# Recognition of a SnoaL-like domain protein by an antibody Fv

The target was a SnoaL-like domain protein from Marinomonas spartinae. Its binding site was a pocket between helices and strands, lined with hydrophobic and polar side chains and bordered by charged ones.

Target sequence: MQLTKRLEQILTDVLTSTIINKTQLAEYFTLDYQQWVDNKTLNFSDFVKHIQSLKAHLHHCEVSFDQMISEDNKVHSSHTVTAQTKAGENIKMKVVGLFIFAENKLQRTEELTCLLSGPNHEKNIGSR

Starting Fv: VH: EVQLVESGGGLVQPGGSLRLSCAASGFTINSYVIHWVRQAPGKGLEWVASILLFFGLISYADSVKGRFTISADTSKNTAYLQMNSLRAEDTAVYYCARSSFSIGLFGLYFDYMDYWGQGTLVTVSS VL: DIQMTQSPSSLSASVGDRVTITCRASQSTTSFVAWYQQKPGKAPKLLIYSTDTLESGVPSRFSGSRSGTDFTLTISSLQPEDFATYYCQQEPIAGEEYTFGQGTKVEIK

This is the structural model for those sequences.
């Protein structure tokens, strides 16, 4: 399977399904997986806690893939995520990231996110 | 101007209750994380509770779980800490603080506390 | 849970001295550290965030750094207004506890 299609499968399955336990997530991520977001790095166990917390508060999550480029075991992706919180609030964010595979599983991700609508869309304007 | 103003502190007997308020101005509390942090006399800072109202995310320190409830009212731009079953060790100055947060593809990441109120004293004593 | 052990618990220094305060994480941490200054009877004030970035309006004599699990706050030339208590704080993952160091009191010699 092309890694771009595999990334689409992983992001869609993880974001839009009920996959929340470590065993299920290990089908998509290596056990030594690391996530880098906004200069914070999580190991696999921390990542599992994060996604469990997020999915407990979201529904109607959808992902739209804007552009992808791959080389070797790496995929660069630009995609848009829309979601609704259980409180009825709407979120739209743009994600640009590097996704590094070991075989057909994600071993490392590095991403920047930009909140296009939702809370804190002004956080890059002198408030930090 | 960002401001946080705590109120509602006072003297209470063990087993009693108090409700603290944190009135915010210069920002919308729905878009930030609001924290309660306490400091016992002569002691360090201790995180108590946090709320991110936009996501309905609430967390508590183990020492207060089941006794304290954090909440917020967006119409008053005010956060609250309901403290029940108070103990002598809950005696402290209670600060309200805020953080921004970051949304990653798979999670939420809370930042440092950039603004603090001046605190309100809670004394739990017979 | 990551615990932050701050040292020293207090120190005495003179105006003009270089002061160094260390905060050690109990295990390898991937998070940032913030530093706060607190004067008696006042709320804490943010000095440094993201380990080494100065908050707006904070004098350049303050700096932050990291080596492994050790985070350091340095005051290059202590001023009279710098006599205070300093706290480090690890920024947690959402849903985890916020952890503060126990504080370092900087006193006049």
């Amino acid at each position: 399977m092309q890694l771009t299609k595999r990334l689409e499968q992983i992001l869609t399955d993880v974001l839009t399904s009920t996959i929340i336990n470590k065993t299920q997530l290990a089908e998509y991520f290596t056990l030594d997986y690391q996530q880098w977001v906004d200069n914070k790095t999580l190991n696999f166990s921390d990542f599992v806690k994060h996604i469990q917390s997020l999915k407990a508060h979201l529904h109607h999550c959808e992902v739209s893939f804007d552009q992808m480029i791959s080389e070797d075991n790496k995929v660069h992706s630009s995609h848009t995520v829309t979601a609704q919180t259980k409180a009825g609030e709407n979120i739209k964010m743009k994600v640009v990231g590097l996704f590094i595979f070991a075989e057909n599983k994600l071993q490392r991700t590095e991403e920047l996110t930009c909140l296009l609508s939702g809370p804190n869309h002004e956080k890059n304007i002198g408030s930090r | 101007e960002v401001q946080l103003v705590e109120s509602g502190g006072g003297l209470v007997q063990p087993g009693g209750s108090l409700r603290l308020s944190c009135a915010a101005s210069g920002f919308t509390i729905n878009s930030y994380v609001i924290h309660w942090v306490r400091q016992a006399p002569g002691k360090g800072l201790e995180w108590v509770a946090s709320i991110l109202l936009f996501f309905g995310l609430i967390s508590y320190a183990d020492s207060v779980k089941g006794r304290f409830t954090i909440s917020a009212d967006t119409s008053k731009n005010t956060a609250y800490l309901q403290m029940n079953s108070l103990r002598a060790e809950d005696t402290a100055v209670y600060y309200c603080a805020r953080s921004s947060f970051s949304i990653g593809l798979f999670g939420l990441y809370f930042d440092y506390m950039d603004y603090w109120g001046q605190g309100t004293l809670v004394t739990v004593s017979s | 849970d990551i615990q932050m052990t701050q040292s020293p618990s207090s120190l005495s220094a003179s105006v003009g001295d270089r002061v160094t305060i260390t905060c050690r994480a109990s295990q390898s941490t991937t998070s940032f550290v913030a530093w706060y200054q607190q004067k008696p009877g006042k709320a804490p004030k943010l000095l440094i965030y993201s380990t080494d970035t100065l908050e707006s309006g904070v004098p350049s004599r303050f700096s932050g750094s990291r080596s492994g699990t050790d985070f350091t706050l340095t005051i290059s030339s202590l001023q009279p207004e710098d006599f205070a208590t300093y706290y480090c704080q690890q920024e947690p993952i959402a849903g985890e506890e916020y952890t503060f160091g126990q504080g370092t009191k900087v006193e006049i010699k």

All structures and outcomes described here were computed predictions, and none was measured experimentally. Binder residues are marked VH or VL and numbered sequentially along each chain, without an antibody scheme; unmarked residues are the target's. Each mutant was made from the running best, initially the starting Fv, and replaced it only if predicted to bind better.

## The pocket and its rim

The first mutant carried asparagine in place of VH Phe55 and threonine in place of VH Phe101. The former ring had rested on Thr85 and Ile91, the latter on Pro119. When both substitutions were introduced, predicted binding was greatly weakened. The mutant could not be placed reliably, so its contacts were unknown. Lost hydrophobic packing was a plausible cause, though neither substitution could be singled out.

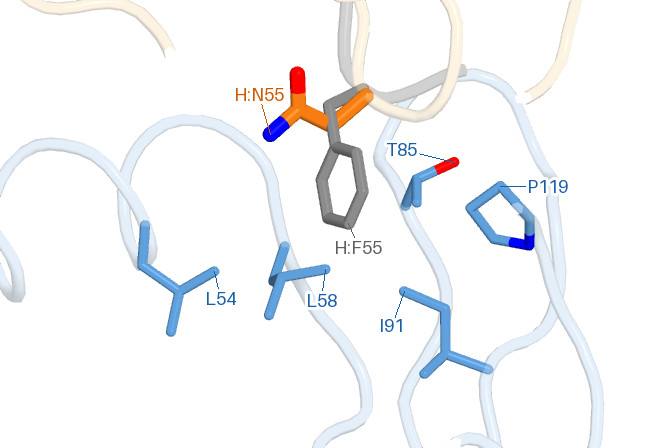
Asparagine (orange) in place of VH Phe55 (gray), overlaid on the earlier pose, with target Leu58, Thr85, Ile91 and Pro119 (blue). The close-ups each come from a single predicted structure, whose polar contacts are dashed; the text counts only contacts that most of the models share.

Leucine in place of VH Ile103 altered a CDR-H3 residue that touched Met93 and Leu115 and hydrogen-bonded through its backbone to Thr113. It tended to leave modelled binding alone. Leucine kept that bond and lay against Leu54, Ile91 and Met93, suggesting that this hydrophobic patch accepted either branching pattern.

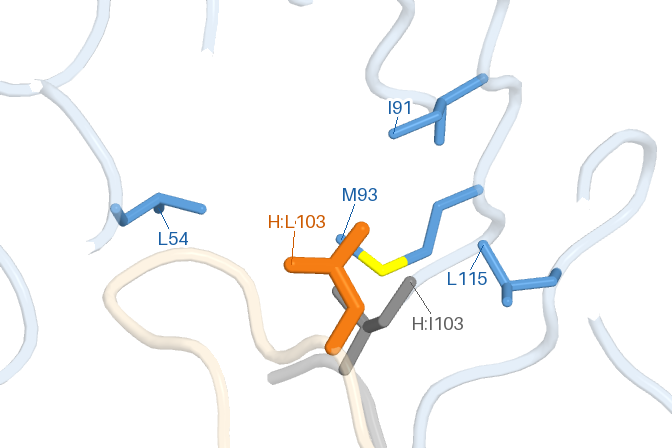
Leucine in place of VH Ile103, with target Leu54, Ile91, Met93 and Leu115.

Asparagine in place of VH Leu108 changed a residue whose side chain met Leu54 and whose backbone bonded to His50. This mutant underperformed the running best in predicted binding. Its position on the target was uncertain, but a polar amide was presumably a poor partner for Leu54.

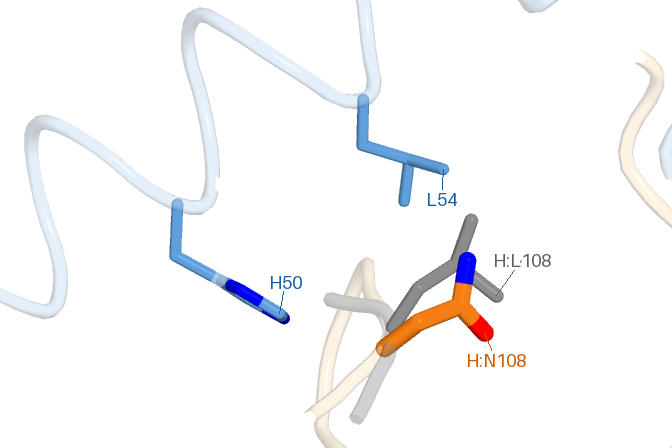
Asparagine in place of VH Leu108, with target His50 and Leu54.

Leucine in place of VH Ile103 was then paired with glutamine in place of VH Tyr109, which had hydrogen-bonded to Gln35 and lain against Val37, Lys40, Leu42 and His50. The computed effect on binding was neutral. Leucine retained Met93 and the Thr113 bond, while glutamine reached only Lys40 and His50. The contacts did not explain why these losses cost so little.

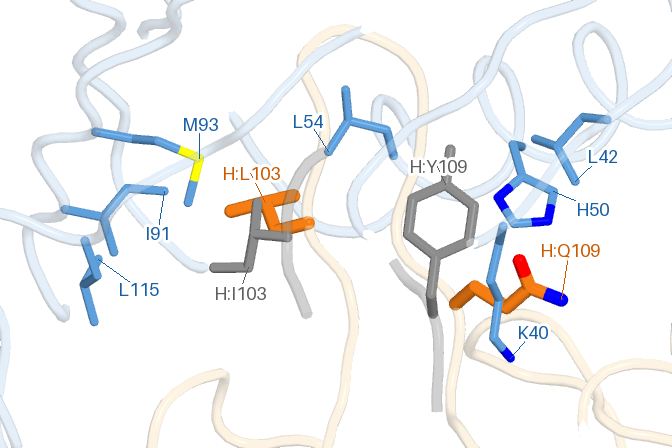
Leucine and glutamine in place of VH Ile103 and VH Tyr109, with target Lys40, Leu42, His50 and Met93.

Leucine in place of VH Phe54 removed a CDR-H2 ring that spanned Thr85, Glu89, Ile91, Gly118 and Pro119. It was a neutral change for predicted binding. Leucine still touched Glu89, Ile91 and Pro119, and its backbone bonded to Thr85, so an aliphatic group apparently sufficed.

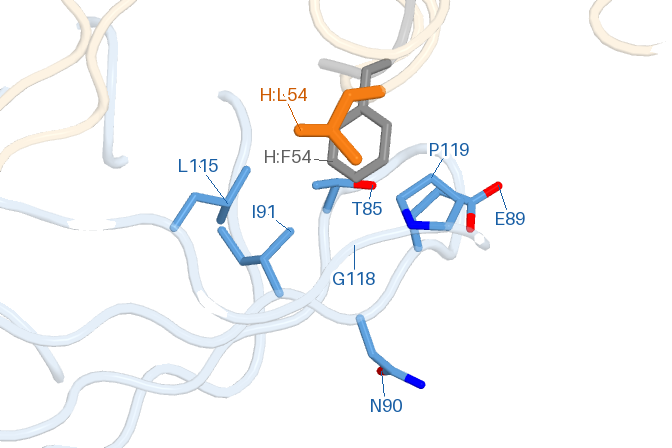
Leucine in place of VH Phe54, with target Thr85, Glu89, Ile91 and Pro119.

## Around Glu89 and His50

Another mutant of the starting Fv had arginine in place of VH Asn30, which only grazed Glu89 and Pro119, and phenylalanine in place of VH Tyr109, the partner of Gln35. Predicted binding after these substitutions was stronger, and both were carried forward. Arginine formed a salt bridge with Glu89, while phenylalanine kept the ring's packing without the Gln35 bond. The new charge pair offered a likely explanation, although neither substitution was tested alone.

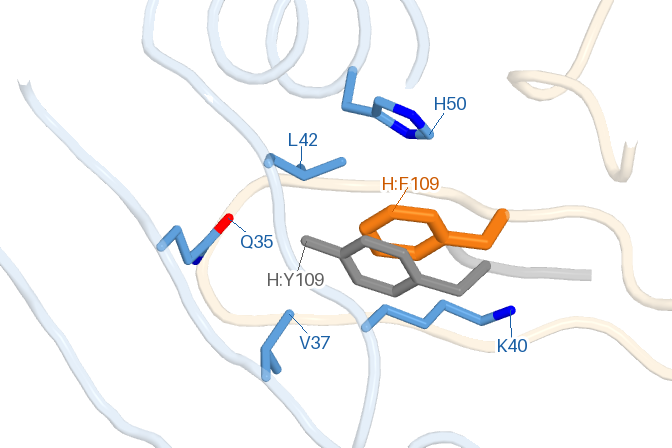
Phenylalanine in place of VH Tyr109, with target Gln35, Val37, Lys40, Leu42 and His50.

Alanine in place of VH Gly107 added a methyl group where the loop had scarcely met His50 and Leu54. When it was introduced, modelled binding improved, and this mutant became the running best. Alanine settled against His50, and elsewhere VH Phe55 reached Leu58. The methyl probably filled a small gap and may also have stiffened the loop.

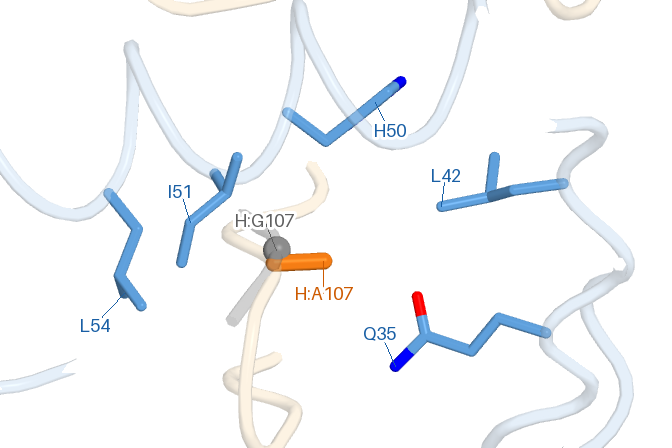
Alanine in place of VH Gly107, with target His50, Ile51 and Leu54.

Glycine in place of VH Phe54 came together with arginine in place of VL Glu91. The ring had covered the patch around Ile91 and Pro119, and the glutamate had brushed Lys40. The pair worsened predicted binding and was dropped. Glycine kept only a backbone bond to Thr85, while arginine brought a positive charge against Lys40. Lost packing, charge repulsion or both could have been responsible.

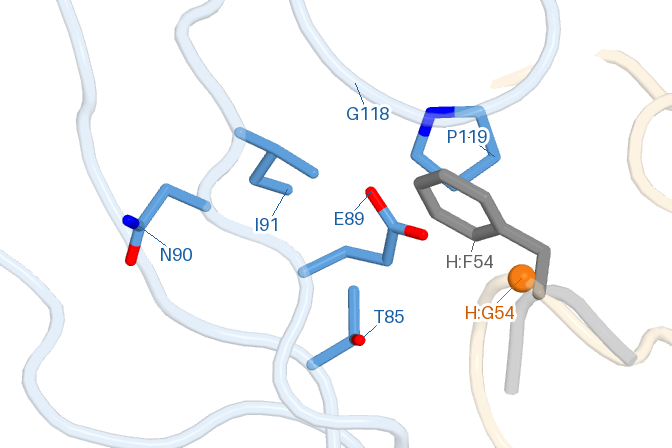
Glycine in place of VH Phe54, with target Thr85, Glu89, Ile91 and Pro119.

## The strands lining the pocket

Threonine in place of VH Gly104 put a side chain where contact with Val37, Met93 and Thr113 had been marginal. This mutant outperformed the running best in computed binding and succeeded it. Threonine rested on Val37, and filling that space seemed to outweigh the loss of the backbone bond from VH Ile103 to Thr113.

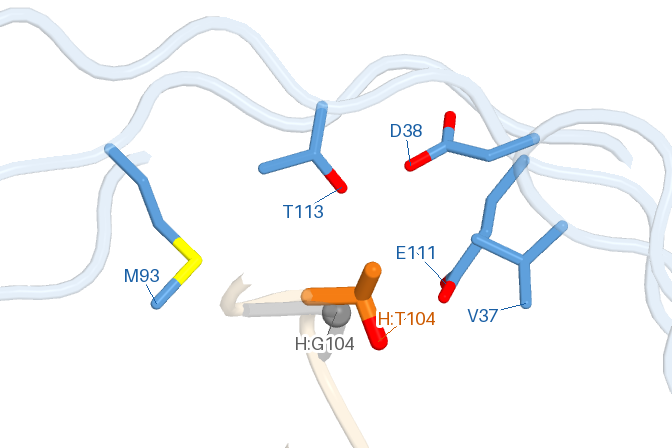
Threonine in place of VH Gly104, with target Val37, Asp38, Met93 and Thr113.

Glutamine in place of VH Leu105 was combined with aspartate in place of VL Phe32. The leucine had sat among Leu15, His79, Val95, Phe99 and Glu111, and the phenylalanine against Lys40 and Leu42. The effect on predicted binding was an improvement, and both were retained. Glutamine still touched Leu15 and Val95 and now hydrogen-bonded to His79 and Glu111, whereas aspartate found no lasting partner. An amide plausibly satisfied polar groups that leucine could only cover, but its contribution was not isolated.

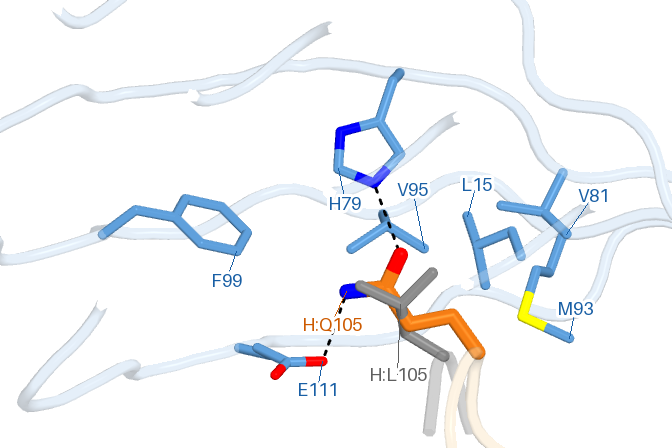
Glutamine in place of VH Leu105, with target Leu15, His79, Val95 and Glu111.

Leucine in place of VH Ile103 recurred in this background, where isoleucine contacted Leu54, Ile91 and Met93. It was again a neutral change for modelled binding. Leucine met the same residues, consistent with a patch indifferent to the two isomers.

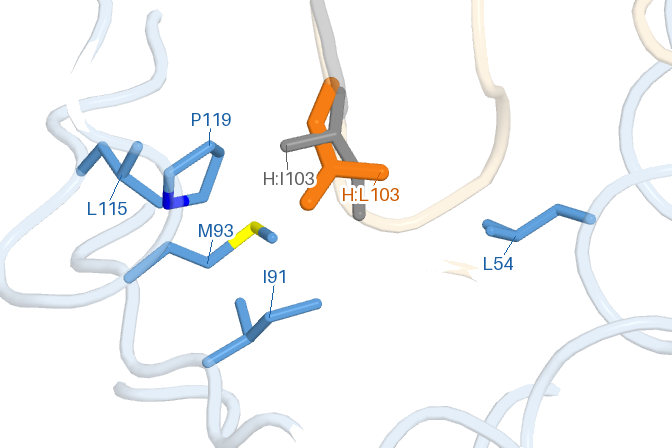
Leucine in place of VH Ile103, with target Leu54, Ile91 and Met93.

## The outer edge and the pocket walls

Glycine in place of VH Ser31 trimmed a CDR-H1 residue that by then had no persistent contact with the target. Expected binding afterward was about the same. Glycine merely skimmed Pro119, so there was probably little to gain or lose.

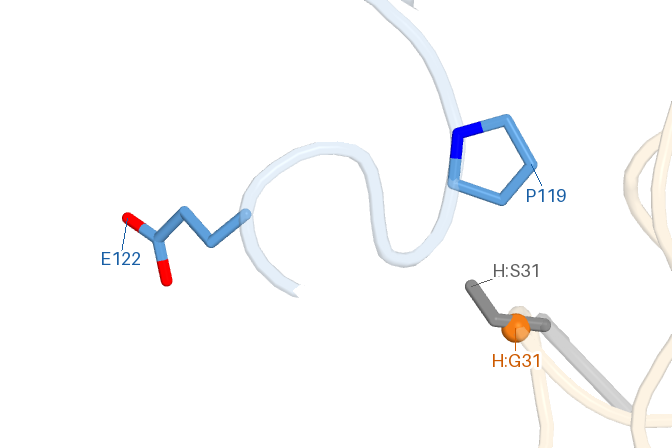
Glycine in place of VH Ser31, with target Pro119 and Glu122.

Serine in place of VH Phe106 accompanied tryptophan in place of VL Tyr49. The phenylalanine had nestled among Leu11, Val14, Leu15, Phe47, Ile51 and Glu111, while the framework tyrosine had hardly reached Arg128. When both were introduced, predicted binding was essentially unchanged. Serine kept the packing and backbone bond with Ile51 and hydrogen-bonded to Gln35, and tryptophan leaned on Arg128. These gains may have offset the missing ring, but the result did not show that serine alone was harmless.

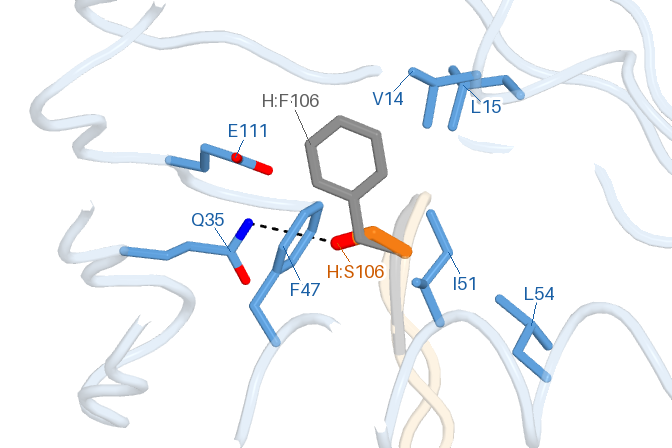
Serine in place of VH Phe106, with target Leu15, Gln35, Phe47 and Ile51.

Isoleucine in place of VH Thr104 exchanged a hydroxyl for an ethyl group in the residue touching Val37. It sharply worsened computed binding. Isoleucine reached both Val37 and Lys40, but VH Phe109 lost Val37, VH Phe106 lost Glu111 and VH Ile103 lost Leu54. The space apparently accommodated threonine, whereas a larger, wholly nonpolar group displaced neighboring parts of the loop.

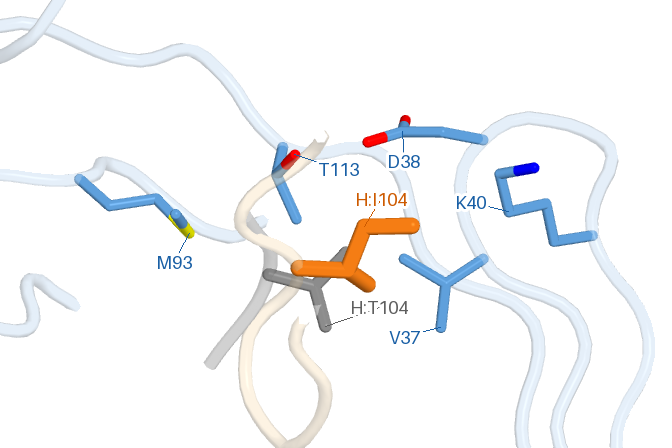
Isoleucine in place of VH Thr104, with target Val37, Asp38 and Lys40.

Lysine in place of VH Arg30, the partner of Glu89, was joined by tyrosine in place of VH Phe109, which lay against Val37, Lys40, Leu42 and His50. This mutant roughly matched the running best in predicted binding. Lysine preserved the salt bridge, and tyrosine kept all the ring's partners except Val37. Either cation and either ring seemed acceptable, which hinted that the earlier gain at these positions owed more to charge.

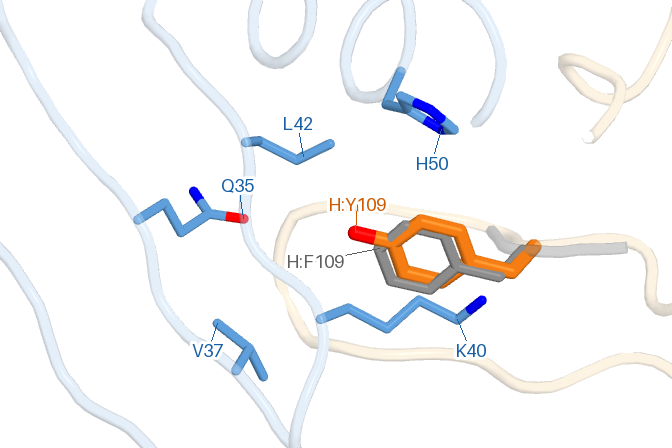
Tyrosine in place of VH Phe109, with target Val37, Lys40, Leu42 and His50.

## The whole interface

The best design overall was the tenth mutant, which was predicted to bind far better than the starting Fv. It carried VH Arg30, VH Thr104, VH Gln105, VH Ala107, VH Phe109 and VL Asp32.

Final Fv: VH: EVQLVESGGGLVQPGGSLRLSCAASGFTIRSYVIHWVRQAPGKGLEWVASILLFFGLISYADSVKGRFTISADTSKNTAYLQMNSLRAEDTAVYYCARSSFSITQFALFFDYMDYWGQGTLVTVSS VL: DIQMTQSPSSLSASVGDRVTITCRASQSTTSDVAWYQQKPGKAPKLLIYSTDTLESGVPSRFSGSRSGTDFTLTISSLQPEDFATYYCQQEPIAGEEYTFGQGTKVEIK

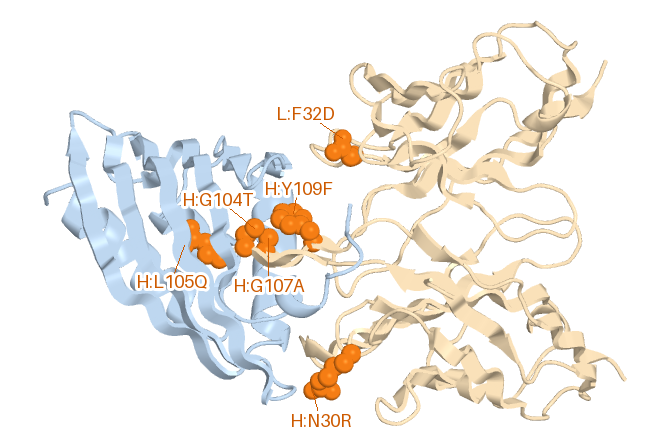
The final complex, with the target pale blue, the binder pale orange and the substituted side chains as orange spheres.

The predictions favored a CDR-H3 that matched the pocket's mixed chemistry. This meant isoleucine or leucine at VH 103, compact threonine at VH 104, alanine at VH 107 and leucine at VH 108. Glutamine at VH 105, favored jointly with VL Asp32, supplied hydrogen bonds to His79 and Glu111. Aromatic rings at VH 106 and VH 109 packed broadly, although each was replaceable within a double mutant.

At the rim, the predictions favored a cation at VH 30 facing Glu89 and hydrophobic side chains at VH 54, VH 55 and VH 101. In the final model, VL Thr30 also hydrogen-bonded to Thr41, Asn43 and Asp46, VL Glu91 paired with Lys40, and VH Asp114 and VL Glu55 paired with Arg128. The predictions disfavored isoleucine at VH 104 and asparagine at VH 108. On the evidence of paired substitutions only, they also argued against stripping hydrophobic bulk from the rim contacts or setting a positive charge beside Lys40.